# Mutating an antibody Fv against a phage protein

The target was a small phage protein, or possibly one domain of it. The site centered on its N-terminal strand and the neighboring C-terminal residues, where hydrophobic and charged side chains are interspersed.

Target sequence: MKIKIEKEMNLPELIQWAWDNPKLSGNKRFYSNDVERNCCVTFDVDSILCNVTGYVSINDKFTVQEEI

Starting Fv: VH: QVQLVQSGAEVKKPGASVKVSCKASGYTSTNYLMSWVRQAPGQGLEWMGWIDLESGYTNYAQKLQGRVTMTTDTSTSTAYMELRSLRSDDTAVYYCARLSLSPDDDTELWGRGTLVTVSS VL: DIQMTQSPSSVSASVGDRVTITCRASQGIDDFLAWYQQKPGKAPKLLIYAADELESGVPSRFSGSGSGTDFTLTISSLQPEDFATYYCQQLDGSTWTFGGGTKVEIK

Every structure and binding outcome here was computed, not measured. Numbering runs sequentially along each chain, without an antibody numbering scheme. Antibody residues are marked heavy or light; unmarked residues belong to the target. Each variant was built on and compared with the incumbent, the best design so far.

## Variant 1

Phenylalanine in place of both heavy Leu53 and light Leu91, with lysine in place of light Glu55, was predicted to destabilize the complex greatly. No reliable pose emerged. Only light Leu91, in CDR-L3, had made steady contacts, resting against Ile3 and sharing a backbone hydrogen bond with Lys4. A ring may have crowded that pairing.

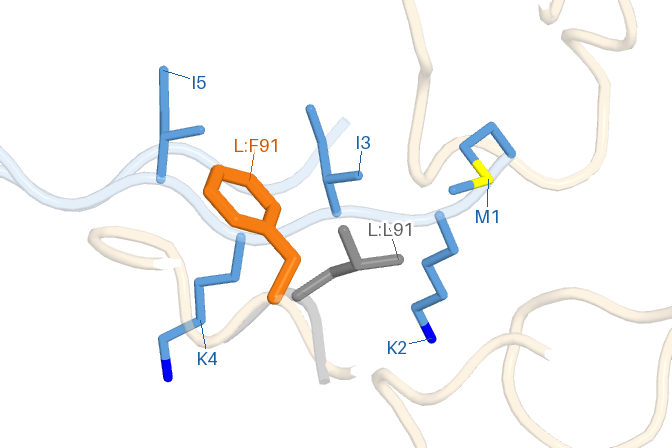
Light Leu91 (old, gray) to phenylalanine (new, orange), overlaid on the earlier pose beside target Met1 to Ile5 (blue). Only one of the repeated predictions is pictured each time, with dashes for its possible hydrogen bonds; the text counts only contacts that most of the models share.

## Variant 2

With histidine in place of heavy Tyr57, aspartate in place of heavy Ser102, valine in place of light Leu91 and tyrosine in place of light Asp92, predicted binding was far weaker. The pose was uncertain. Heavy Tyr57 had lain against Lys7 and hydrogen-bonded to the Glu8 backbone, while light Asp92 had formed a salt bridge with Lys4. No single mutation could be blamed.

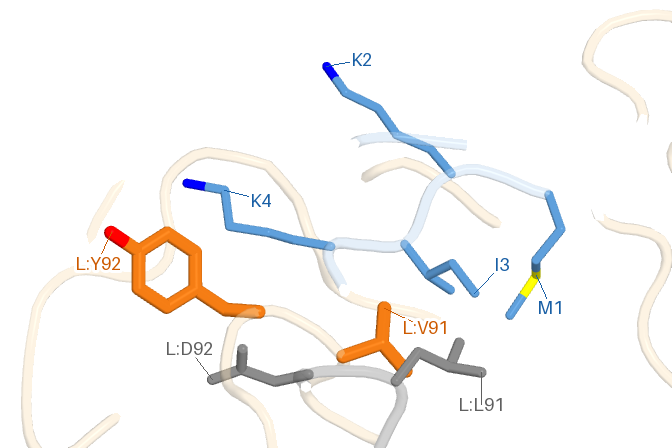
Light Leu91 to valine and light Asp92 to tyrosine, with target Met1 to Lys4.

## Variant 3

Arginine in place of heavy Asp52, asparagine in place of heavy Ser55, aspartate in place of heavy Tyr57 and isoleucine in place of light Leu91 sharply weakened predicted binding. The Fv could not be placed with confidence. Heavy Asp52, in CDR-H2, had paired with Lys7, so arginine plausibly turned attraction into repulsion.

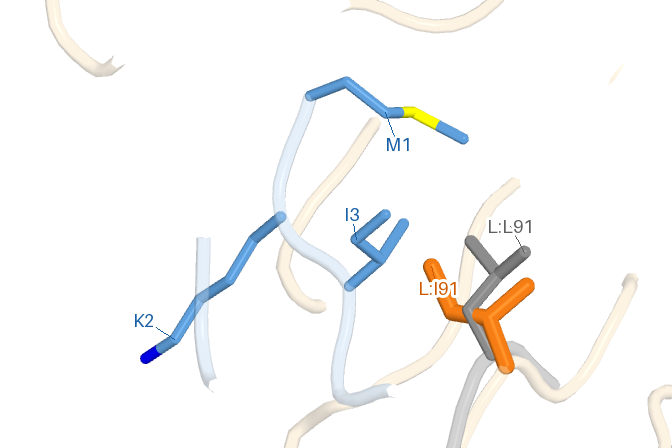
Light Leu91 to isoleucine, overlaid on the earlier pose near target Met1 to Ile3.

## Variant 4

Phenylalanine in place of heavy Ser100, tryptophan in place of light Gly93 and asparagine in place of light Ser94 were predicted to destabilize the complex. The model gave no dependable pose. Both serines had only grazed the target, but light Gly93 had made backbone hydrogen bonds with Lys4 and Glu6, an arrangement that a side chain might disturb.

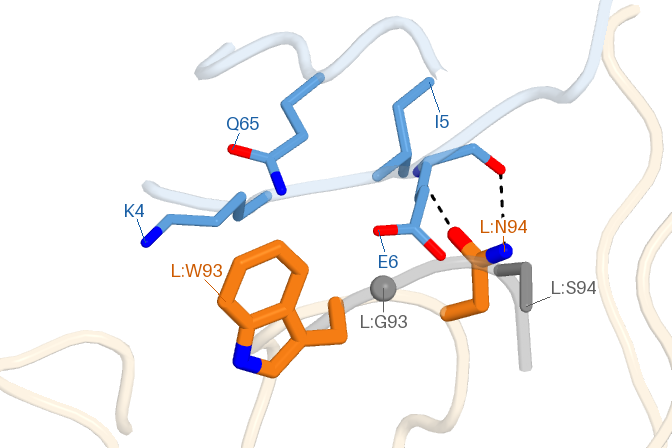
Light Gly93 to tryptophan and light Ser94 to asparagine, with target Lys4 to Glu6 and Gln65.

## Variant 5

Lysine in place of heavy Tyr57, tyrosine in place of light Asp92 and serine in place of light Gly93 gave much weaker predicted binding. All three original residues had held the N-terminal strand, and without a trustworthy pose their contributions could not be separated.

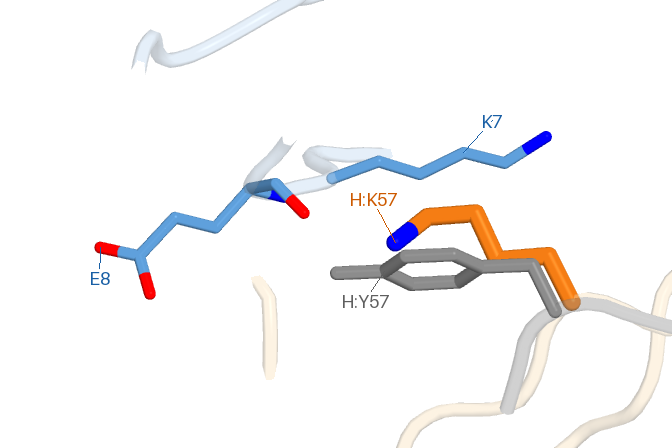
Heavy Tyr57 to lysine, overlaid on the earlier pose near target Lys7 and Glu8.

## Variant 6

Lysine in place of heavy Tyr57, alone, was predicted to destabilize the complex severely. The pose was again unresolved. This mutation was thus enough to account for the previous result. Tyrosine offers both a flat surface for Lys7 and a hydroxyl for hydrogen bonding, and losing it probably removed an anchor.

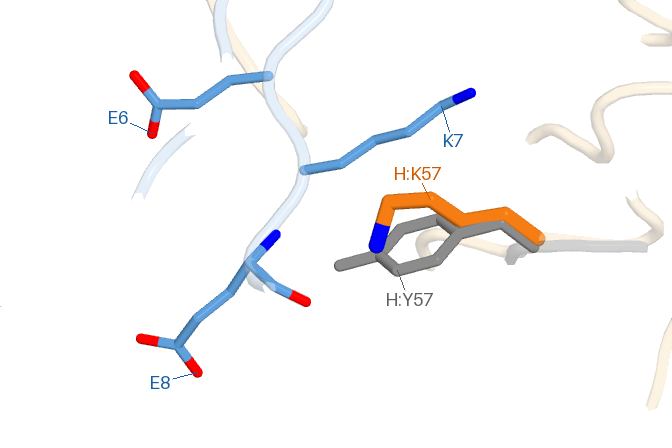
Heavy Tyr57 to lysine, overlaid on the earlier pose beside target Glu6 to Glu8.

## Variant 7

Aspartate in place of heavy Ser102 left predicted binding essentially unchanged. This CDR-H3 serine had brushed Ile68, and the aspartate found no lasting partner, so little was exchanged. The starting Fv remained the incumbent.

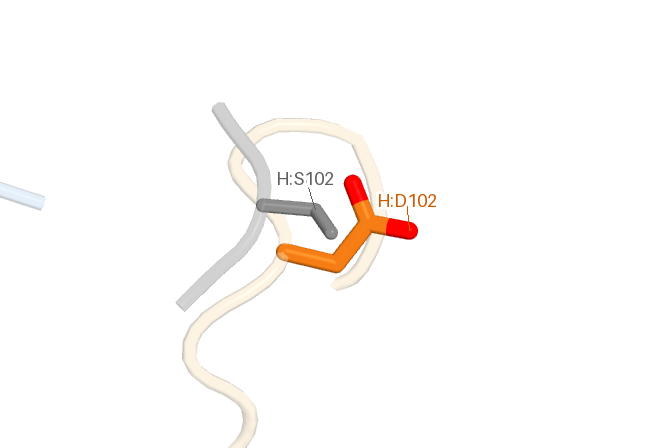
Heavy Ser102 to aspartate, with no target residue near enough to draw.

## Variant 8

Predicted binding became far weaker with arginine in place of heavy Tyr57, methionine in place of heavy Asp106, isoleucine in place of light Asp31 and glutamate in place of light Ala50. No convincing pose was found. Both light residues had touched Lys2, the aspartate through a salt bridge that isoleucine cannot form, although losing heavy Tyr57 might have sufficed.

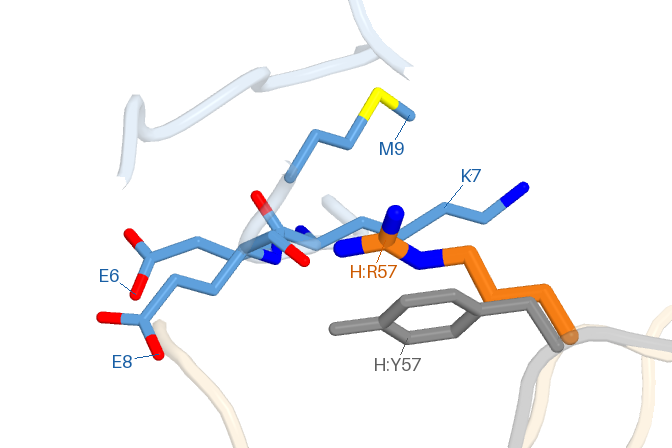
Heavy Tyr57 to arginine, overlaid on the earlier pose near target Glu6 to Met9.

## Variant 9

Lysine in place of heavy Glu54, aspartate in place of heavy Ser102, glycine in place of light Leu91 and asparagine in place of light Ser94 were predicted to stabilize the complex. This variant became the incumbent.

Heavy position 54, previously without steady contact, now formed a salt bridge with Asp20 on a target helix. Light Gly91 gave up the Ile3 packing but kept its backbone bond to Lys4, and light Asn94 lay against Glu6 and hydrogen-bonded to its backbone. Heavy Asp102 merely skimmed Ile68.

Elsewhere, heavy Leu33 met Ile5, heavy Asp104 paired with Lys23 and heavy Glu108 bonded to the Met1 backbone, while heavy Asn59 lost Glu6 and light Leu46 lost Met1. Removing the leucine side chain may have let the strand settle differently, but the gain belonged to the set.

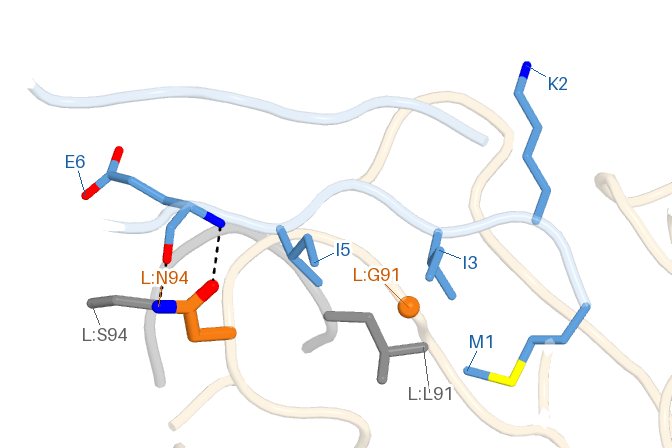
Light Leu91 to glycine and light Ser94 to asparagine, with target Met1 to Ile3, Ile5 and Glu6.

## Variant 10

Phenylalanine in place of light Trp96 strengthened predicted binding and was carried forward. The smaller ring kept the contacts with Ile3 and Ile5 but released Met1. Heavy Leu99 reached Ile3 and light Asn94 gained a backbone bond with Lys4, although heavy Asp52 came close to the like-charged Glu66. Phenylalanine possibly let the strand sit more snugly while preserving an aromatic surface.

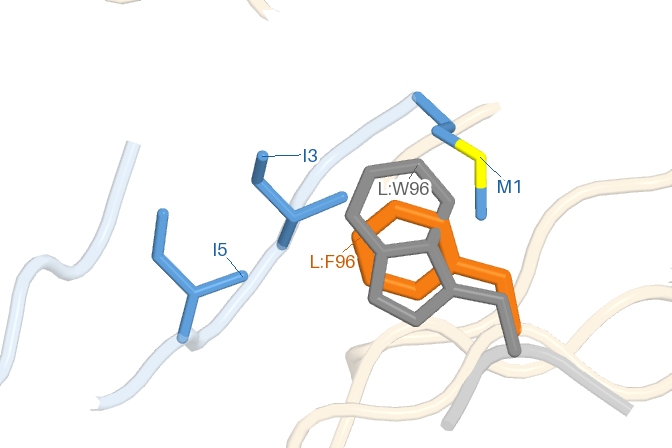
Light Trp96 to phenylalanine, with target Met1, Ile3 and Ile5.

## Variant 11

Phenylalanine in place of heavy Tyr57, lysine in place of heavy Leu101 and methionine in place of light Phe96 were predicted to destabilize the complex. Lacking a hydroxyl, heavy Phe57 still touched Lys7 but lost the Glu8 hydrogen bond. Heavy Lys101 paired with Glu66 at the price of approaching the positive Lys7. Light Met96 kept Ile3 but lost Ile5, and heavy Trp50 lost Lys7. These costs apparently outweighed new hydrophobic contacts, including heavy Leu33 with Ile3 and Ile68.

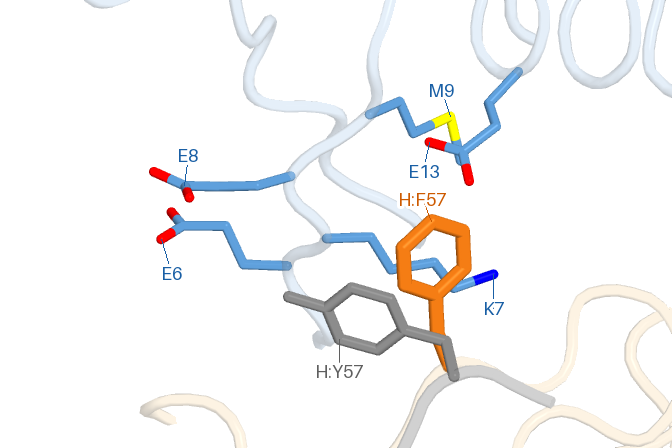
Heavy Tyr57 to phenylalanine, with target Glu6 to Met9 and Glu13.

## Variant 12

With phenylalanine in place of both heavy Leu33 and light Tyr49, valine in place of light Gly91 and methionine in place of light Phe96, predicted binding was much weaker. The pose could not be established. Heavy Leu33 and light Phe96 had both pressed on Ile5, and valine restored bulk beside the backbone bond to Lys4. Any of these three changes could have spoiled the fit.

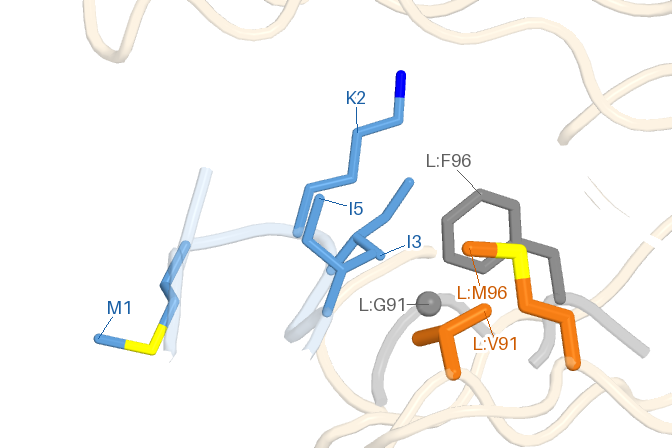
Light Gly91 to valine and light Phe96 to methionine, with target Met1 to Ile3 and Ile5.

## Variant 13

Threonine in place of heavy Asp52, aspartate in place of heavy Ser100, arginine in place of light Gly93 and phenylalanine in place of light Asn94 were predicted to destabilize the complex greatly. No credible pose remained. Threonine could not preserve the Lys7 salt bridge, and phenylalanine lacks the amide side chain that may have helped light Asn94 grip the Glu6 backbone.

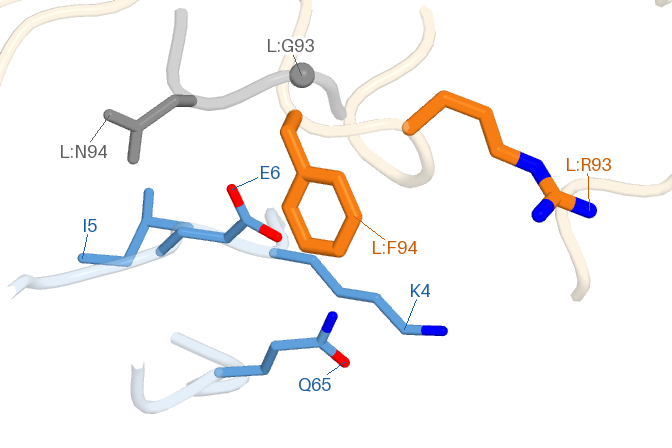
Light Asn94 to phenylalanine and light Gly93 to arginine, with target Lys4 to Glu6 and Gln65.

## Variant 14

Isoleucine in place of heavy Leu99, glutamate in place of heavy Leu101 and tyrosine in place of light Asp92 gave stronger predicted binding, making a new incumbent.

Heavy position 101 traded glancing hydrophobic contacts for a Lys7 salt bridge and packing against Ile68, despite nearby Glu66. This mirrored the lysine tried earlier, suggesting that complementing Lys7 mattered more. Heavy Ile99 kept Met1 but lost Ile3, and light Tyr92 lay against Lys4 instead of pairing with its charge. At the helix, heavy Asp102 and heavy Pro103 engaged Lys23, and heavy Lys54 added packing on Asp20. Credit could not be divided among the mutations.

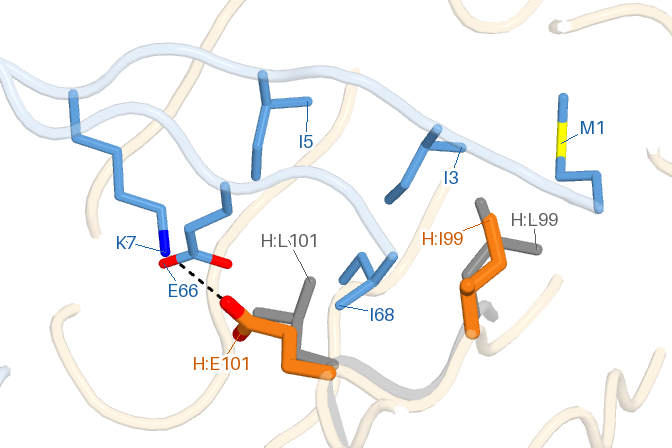
Heavy Leu101 to glutamate and heavy Leu99 to isoleucine, with target Met1, Ile3, Ile5, Lys7, Glu66 and Ile68.

## Variant 15

Aspartate in place of heavy Thr30, alanine in place of heavy Glu108 and lysine in place of light Gly93 weakened predicted binding. Heavy position 30 stayed out of steady contact, and light position 93 still only grazed Lys4. Alanine removed the hydrogen bond to the Met1 backbone, a plausible cost. Heavy Lys54 also lost its packing on Asp20, although heavy Ile99 reached Ile3.

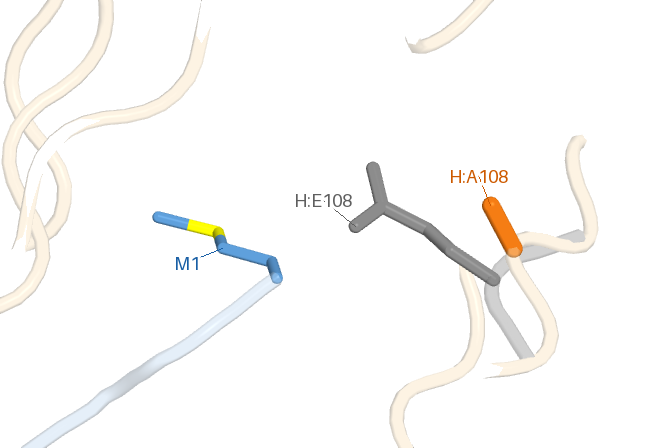
Heavy Glu108 to alanine, with target Met1.

## The final design

The best design was variant 14, which carried the mutations of variants 9 and 10 along with its own. Its predicted binding was far stronger than that of the starting Fv, with moderate confidence in the interface.

Final Fv: VH: QVQLVQSGAEVKKPGASVKVSCKASGYTSTNYLMSWVRQAPGQGLEWMGWIDLKSGYTNYAQKLQGRVTMTTDTSTSTAYMELRSLRSDDTAVYYCARISEDPDDDTELWGRGTLVTVSS VL: DIQMTQSPSSVSASVGDRVTITCRASQGIDDFLAWYQQKPGKAPKLLIYAADELESGVPSRFSGSGSGTDFTLTISSLQPEDFATYYCQQGYGNTFTFGGGTKVEIK

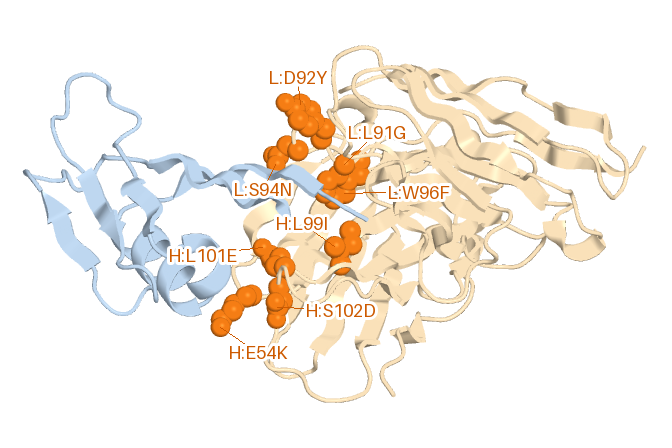
The final complex, with the target pale blue, the Fv pale orange and side chains differing from the start as orange spheres.

## What the predictions favored

The predictions favored backbone hydrogen bonds along the N-terminal strand, from light Gly91, light Asn94, heavy Tyr57 and heavy Glu108. Met1, Ile3 and Ile5 took hydrophobic partners, including heavy Leu33, heavy Trp50, heavy Ile99, light Phe32 and light Phe96. Single mutations supported tyrosine over lysine at heavy 57 and phenylalanine over tryptophan at light 96; the other preferences rested on combined mutations or modelled contacts.

Around this core, the models favored complementary charges: light Asp31 for Lys2, heavy Asp52 and heavy Glu101 for Lys7, heavy Asp102 and heavy Asp104 for Lys23, and heavy Lys54 for Asp20. Lys4 accepted either aspartate or tyrosine at light 92.

The changes to avoid, on these predictions, were replacing heavy Tyr57 or light Gly93, putting bulky or branched side chains at light 91, using methionine at light 96, removing the acids at heavy 52 and 108, and bringing positive charge near Lys7.